Side-chain changes in a minibinder against TusB

A lone tryptophan lies one residue from the C-terminus of sulfurtransferase complex subunit TusB from Endozoicomonadaceae. Its strand, a neighbouring helix and the surrounding loops formed the target site for a 65-residue minibinder.

Target sequence: MAILHLINKPGEPINLCQRTLTSGDGILLLEDGIYLLNSNTSLLSTLTENHSIYFLDNDHRARGTLVHVKNIIAVDYAQFVDLTICYDHVISWF

Starting binder sequence: MPKVPARSADEVLEALLKAGGPVMVTDENGKPYRVIQPVKPIDEEAMRKRLDVIVEAIQEAAARQ

The predicted pose of the binder on its target:
Amino acid sequence: MAILHLINKPGEPINLCQRTLTSGDGILLLEDGIYLLNSNTSLLSTLTENHSIYFLDNDHRARGTLVHVKNIIAVDYAQFVDLTICYDHVISWF
Amino acid sequence: MPKVPARSADEVLEALLKAGGPVMVTDENGKPYRVIQPVKPIDEEAMRKRLDVIVEAIQEAAARQ
Repeated sequence: MAILHLINKPGEPINLCQRTLTSGDGILLLEDGIYLLNSNTSLLSTLTENHSIYFLDNDHRARGTLVHVKNIIAVDYAQFVDLTICYDHVISWF
Repeated sequence: MPKVPARSADEVLEALLKAGGPVMVTDENGKPYRVIQPVKPIDEEAMRKRLDVIVEAIQEAAARQ
């Protein structure tokens, strides 16, 4: 069972989400969750070793954040929709 | 959208099956919001195992607040 986890803000949500991850899960950063690209680079770098991590490019560009984490994947809105139907289930950590 | 407190994996699973759609899972204080959106048919045994971990995480976070 593969779950796509949506993270829309910094702080506690990513830490809770991390505890629930299993093989095949993905993480998608959107809205203020984009700031994790700068505030949680070490954690995200570690998570990319076993999980696909995506971010919504529109939200990244709107906030002017920097992408320092390697192997993280930019997606547009159409690709975001495709991801939400490719996984078995979606969990929003809002 | 139904709201269900994170009391047990079985309660959350029952809510998902009854709703036939997304369910909002909260702690016992009504925070934080977690939306579980089924996309494919639910494998009940696999989902129960995942919910055990998810519910525990939500309960532990609530206890720290």

All structures and effects on binding described here were computed rather than measured.

In the starting model, the binder's third strand paired with the target's last strand, with binder Y33, V35 and Q37 making backbone hydrogen bonds to target F94, S92 and V90. Binder V39 and K40, in the following loop, continued the pairing at target D88. The binder's second helix ran from target M1 past T20 to L16 and E12. Each mutant was compared with the parent sequence, meaning the best design up to that point.

1. With A61->R, predicted affinity decreased. This alanine, late in the binder's second helix, had rested against target L16. Arginine kept that contact and added a salt bridge to target E12, so the contacts alone did not explain the loss. Binder R64 already paired with E12, and another positive charge nearby may have offered little.

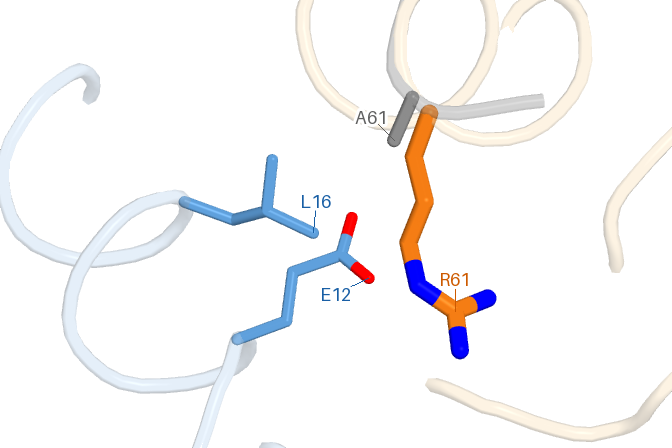
A61->R beside target E12 and L16, with the old side chain in gray, the new one in orange and target residues in blue. The close-ups each come from a single predicted structure, whose polar contacts are dashed; the description keeps to bonds found in a majority of the models.

2. A57->V was predicted to be beneficial. One turn earlier in the same helix, alanine had only grazed target L16, R19 and T20, whereas valine settled against all three. The added methyl groups probably filled a shallow gap between the helices. This mutant became the parent sequence.

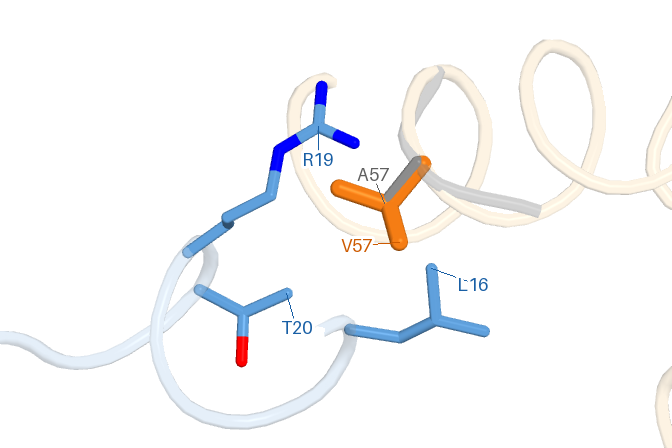
A57->V with target L16, R19 and T20.

3. Predicted affinity was far lower for P41->D/V57->L. Binder loop position 41 remained at the fringe of target H89. Leucine at 57 touched target R19 but lost L16 and T20, while binder A61 lost L16 and binder R34 lost a hydrogen bond to the target F94 backbone. Leucine may have fitted poorly between the helices, but removing the loop proline could also have contributed.

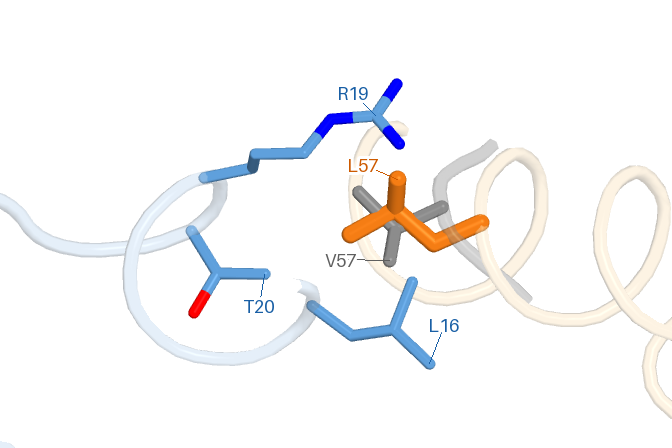
V57->L with target L16, R19 and T20.

4. The V35->G mutant was expected to be a weaker binder. The backbone hydrogen bond from this strand position to target S92 survived, so no lost contact accounted for the result. Glycine is flexible and favors strands much less than valine does, and it may have made the paired conformation harder to hold.

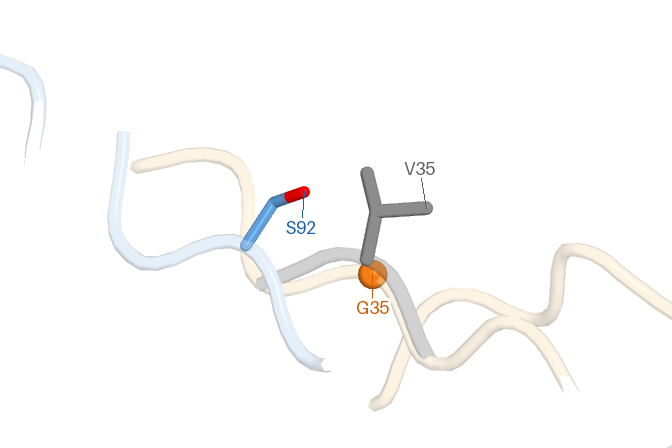
V35->G next to target S92.

5. Q37->M lowered predicted affinity. Methionine preserved the strand's backbone hydrogen bond to target V90 and added side-chain contact with that residue, while binder R34 lost its bond to target F94. The cause was unclear, although a strand position partly open to water might suit a polar side chain better.

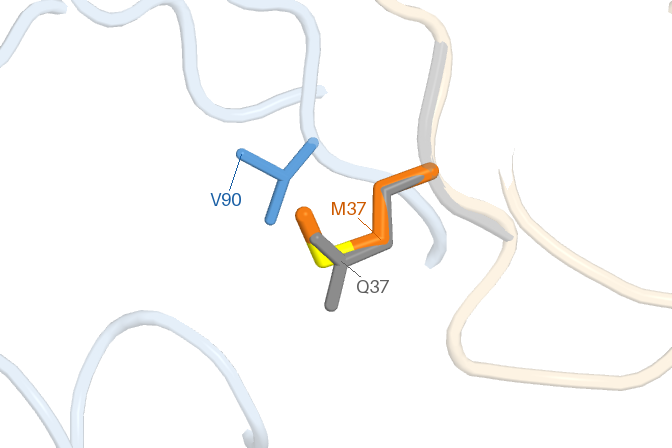
Q37->M next to target V90.

6. V39->H was predicted to be deleterious. In the binder loop, valine had nestled among target I85, D88 and H89. Histidine retained the backbone bond to D88 but traded that packing, and a hydrogen bond to H89, for contact with target V90. Binder V35 gained contact with target F94, and binder R50 lost its bond to the target M1 backbone. The ring may have been too bulky for valine's place.

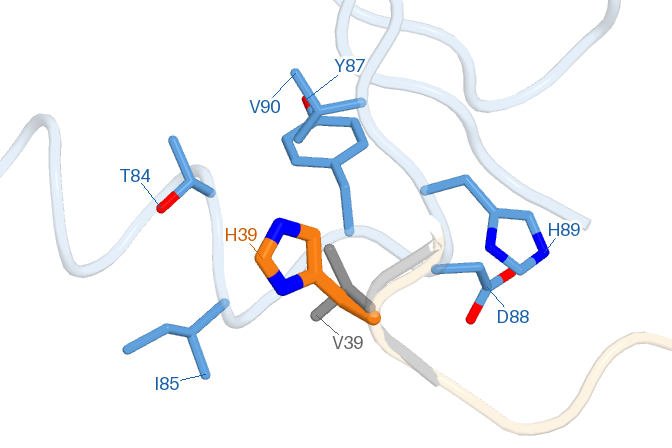
V39->H among target I85, D88, H89 and V90.

7. A46->E left predicted affinity essentially unchanged. Alanine, early in the binder's second helix, had scarcely reached target M1. Glutamate lay against it and hydrogen-bonded to its backbone, but the backbone bond between binder Y33 and target F94 disappeared. Gain and loss may have cancelled, and the mutation was not kept.

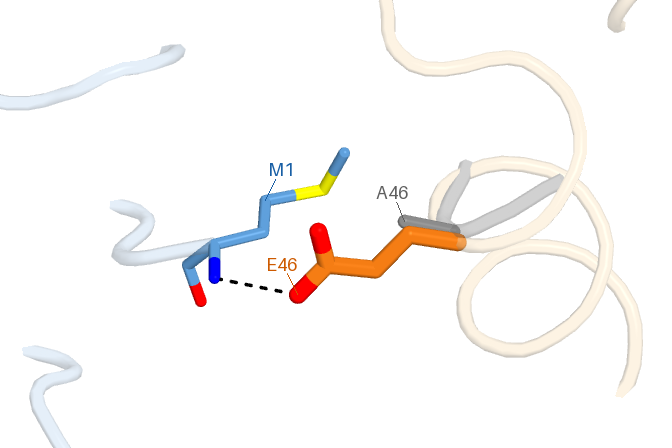
A46->E beside target M1.

8. For M47->E/I54->F, predicted affinity decreased sharply. Both positions lay in the second helix. Glutamate kept methionine's contacts with target M1 and H89 and hydrogen-bonded to H89, which lost its bond to binder V39. Phenylalanine left target T20 for I91 and W93, and binder M24, P32 and V35 gained contact with target F94. A charge in a nonpolar niche or an oversized ring could have outweighed the new contacts, but neither mutation was tested alone.

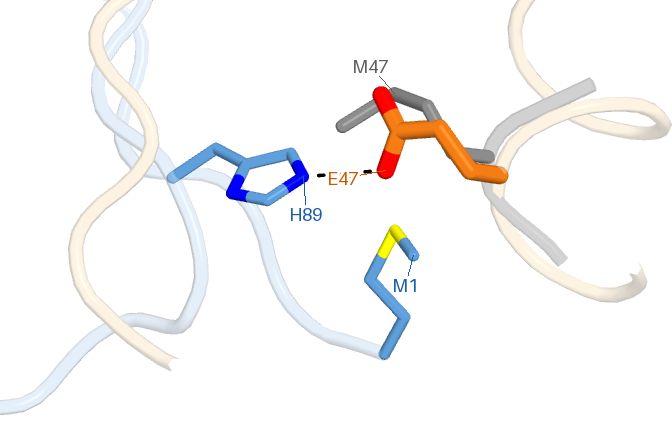
M47->E with target M1 and H89.

9. Predicted affinity was lower with R50->Q. From the second helix, arginine had formed a salt bridge with target D25 and hydrogen bonds to target T22 and the backbones of M1 and T20. Glutamine touched target M1 and I3, but of those polar links it kept only the one to T20. Binder A46 gained contact with M1, and binder V39 lost its bond to target H89. A shorter, uncharged side chain apparently could not sustain the network.

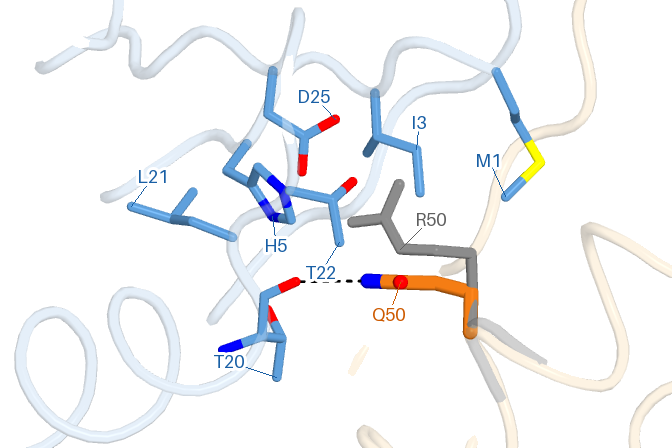
R50->Q among target M1, I3, T20, T22 and D25.

10. Q37->W was expected to give a weaker binder. Like methionine, tryptophan kept the strand's backbone bond to target V90 and leaned on that residue. The contacts showed no obvious defect, but the two results together suggested that this position disfavored large nonpolar side chains.

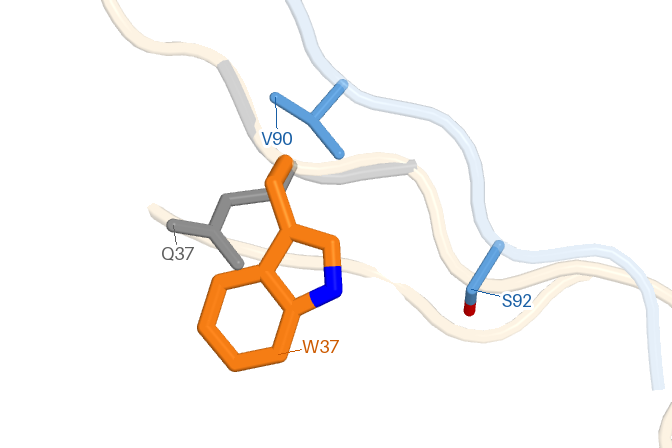
Q37->W with target V90 and S92.

11. R50->K was predicted to be deleterious. Lysine preserved the salt bridge to target D25 and the hydrogen bonds to T20 and T22. It touched target M1, as binder A46 now did, but lost the bond to the M1 backbone and the close packing against T22. Charge alone thus seemed insufficient, probably because arginine's broad guanidinium group can span more widely spaced acceptors.

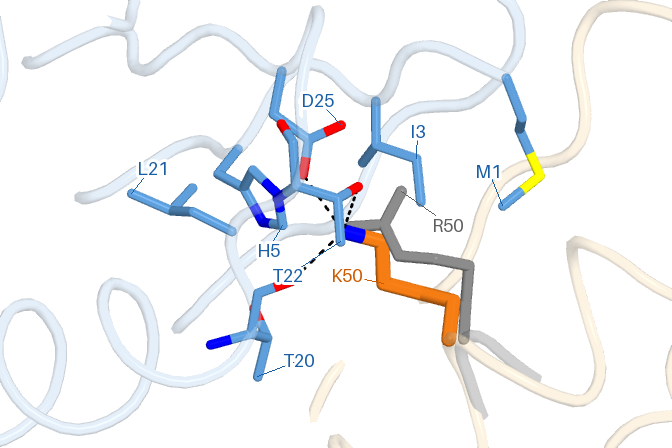
R50->K among target M1, I3, T20, T22 and D25.

12. M47->T decreased predicted affinity. Methionine had lain against target M1 and H89, whereas threonine offered only a hydrogen bond to H89. Binder K40 gained contact with target Y87 but lost its salt bridge to D88, and binder V39 and R34 lost hydrogen bonds to target H89 and F94, respectively. Threonine was probably too short and polar to fill methionine's space.

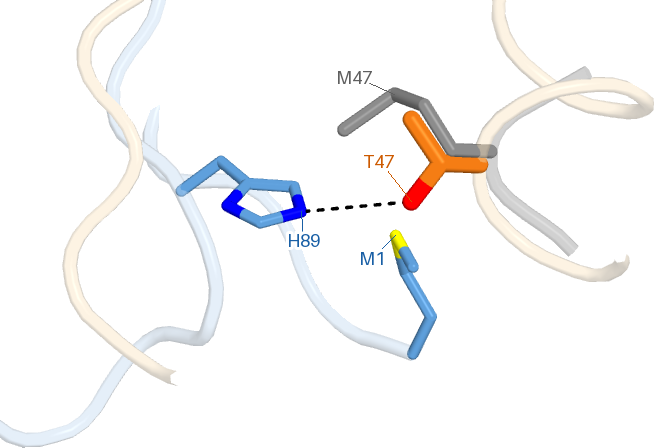
M47->T with target M1 and H89.

13. I54->V was predicted to be neutral. Both side chains reached from the second helix to target T20, suggesting that isoleucine's extra carbon contributed little. The parent sequence kept isoleucine.

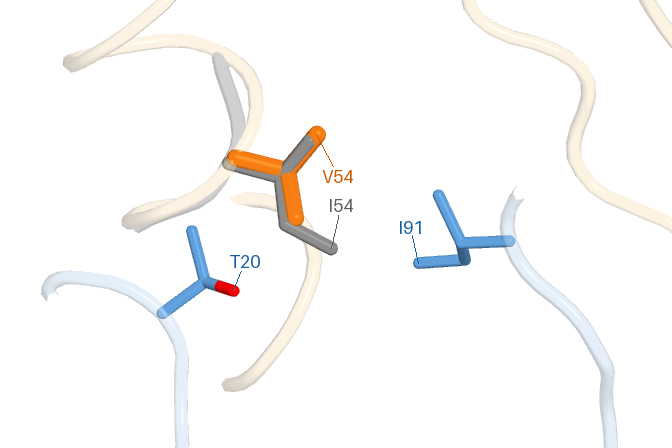
I54->V with target T20 and I91.

14. With R34->A/K49->R, predicted affinity was far higher. Alanine in the binder strand still touched target W93, although arginine's hydrogen bond to the F94 backbone was gone. On either side, binder Y33 gained contact with target L16 and binder V35 with target F94. Helix position 49 had no lasting target contact as either lysine or arginine. Removing a long side chain may have let the strand seat better, but an indirect contribution from R49 could not be excluded. Both mutations entered the parent sequence.

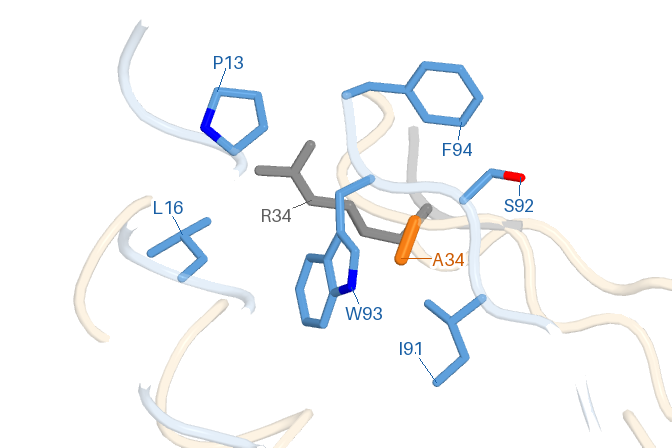
R34->A with target L16, W93, F94 and nearby residues.

15. Predicted affinity held about level for V35->Q/Q37->S. Both strand positions kept their backbone bonds, to target S92 and V90 respectively, and glutamine at 35 still touched target F94. Serine gave up side-chain contact with V90, while binder M24 and V39 gained contact with target F94 and D88. Backbone pairing seemed to matter more than these particular side chains. Neither mutation was retained.

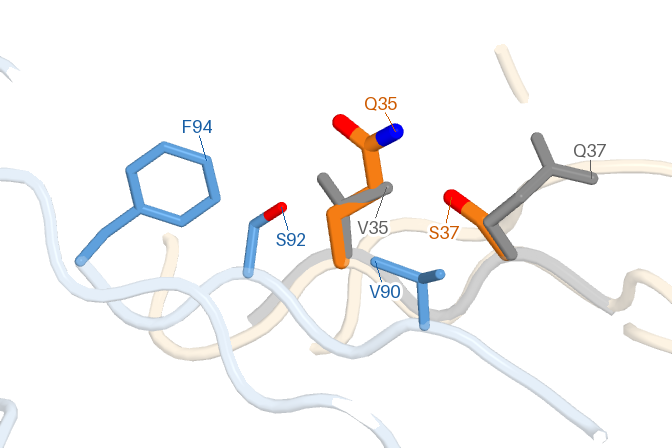
V35->Q/Q37->S along target V90, S92 and F94.

16. The V35->T mutant was expected to bind about as well as the parent sequence. Threonine maintained the backbone bond to target S92 and the contact with F94, and binder V39 gained contact with target D88. Threonine shares valine's branched shape and preference for strands, which probably explained the tolerance. Valine stayed in place.

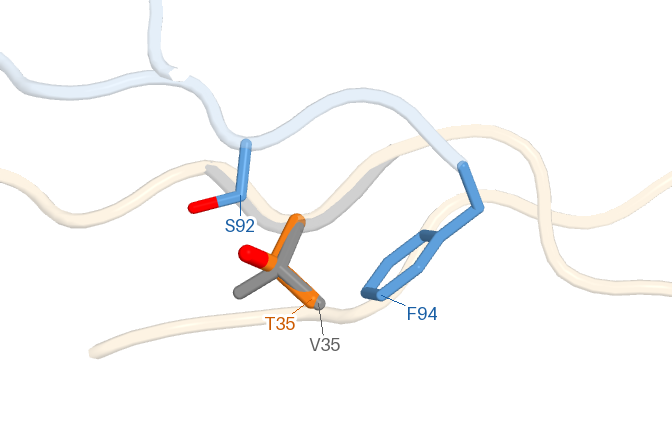
V35->T with target S92 and F94.

17. M47->L/I54->V was predicted to be neutral. Leucine reproduced methionine's contacts with target M1 and H89, valine touched target T20 and W93, and binder K40 reached target Y87. Since I54->V alone had changed little in an earlier parent, leucine appeared to be an adequate nonpolar substitute at 47. The pair was not carried forward.

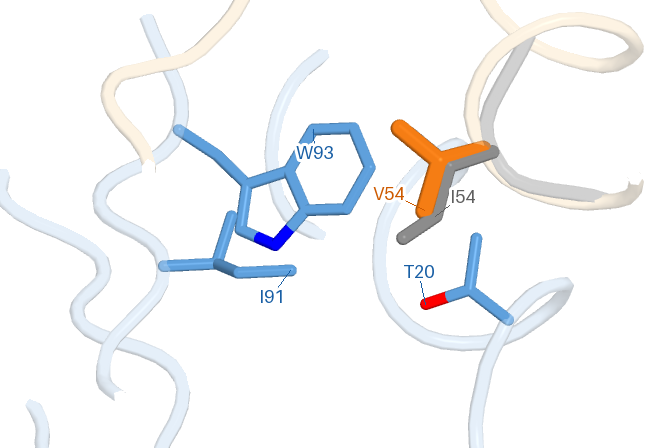
I54->V with target T20, I91 and W93.

18. P38->A/V39->P made little difference to predicted affinity. Alanine at the end of the binder strand made closer contact with target H89. Proline at 39, which has no backbone NH, lost valine's hydrogen bonds and only skimmed target D88 and H89. Binder K40 exchanged its backbone bond and salt bridge with D88 for hydrogen bonds to the target I85 and Y87 backbones. The loop may have found an equivalent arrangement, and the parent sequence was unchanged.

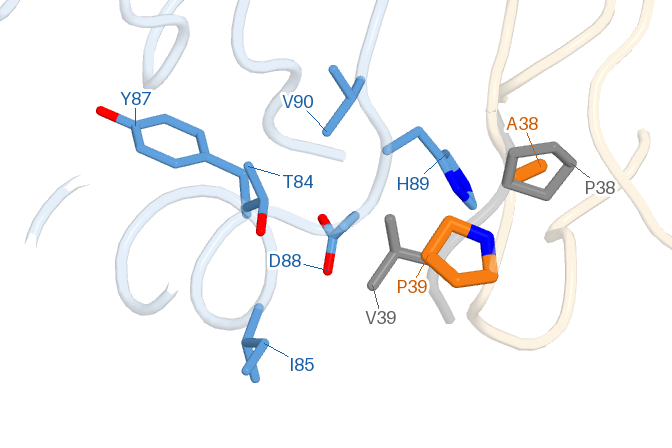
P38->A/V39->P near target I85, Y87, D88 and H89.

The best design carried R34->A/K49->R/A57->V. Its predicted affinity was far higher than that of the starting binder, and its interface was modelled with confidence.

Final binder sequence: MPKVPARSADEVLEALLKAGGPVMVTDENGKPYAVIQPVKPIDEEAMRRRLDVIVEVIQEAAARQ

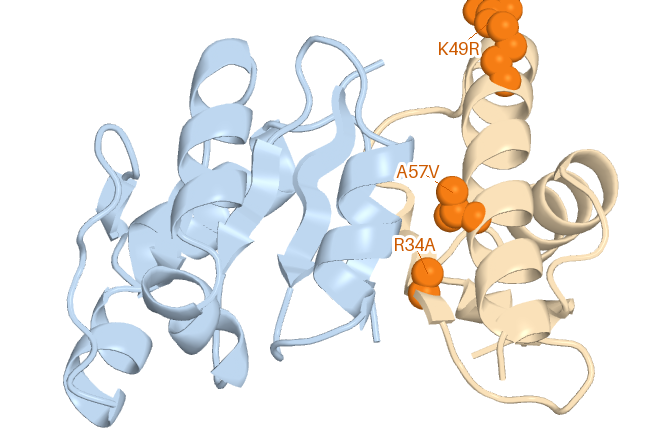
The whole final complex, with the target in pale blue, the binder in pale orange and the side chains changed by R34->A/K49->R/A57->V as orange spheres.

Against this target, the predictions favored a binder strand, positions 33 to 37, paired through its backbone with target V90 to F94. Alanine at binder 34, facing target W93, was favored together with arginine at 49, although their effects were never separated. Binder position 35 accepted valine or threonine, and glutamine when combined with serine at 37. Glycine at 35 and large nonpolar residues at 37 were disfavored. In the binder loop, V39 and K40 engaged the region around target D88, where histidine at 39 was disfavored but proline was tolerated alongside alanine at 38.

Along the binder helix, the predictions favored methionine or a similar nonpolar residue at 47 against target M1 and H89, arginine at 50 for target D25 and the nearby backbone, isoleucine or valine at 54 against target T20, and valine at 57 against target L16, R19 and T20. They argued against threonine at binder 47, glutamine or lysine at 50, and arginine at 61. The largest predicted losses came from P41->D/V57->L and M47->E/I54->F, each of which combined a new negative charge with a larger side chain on the helix face.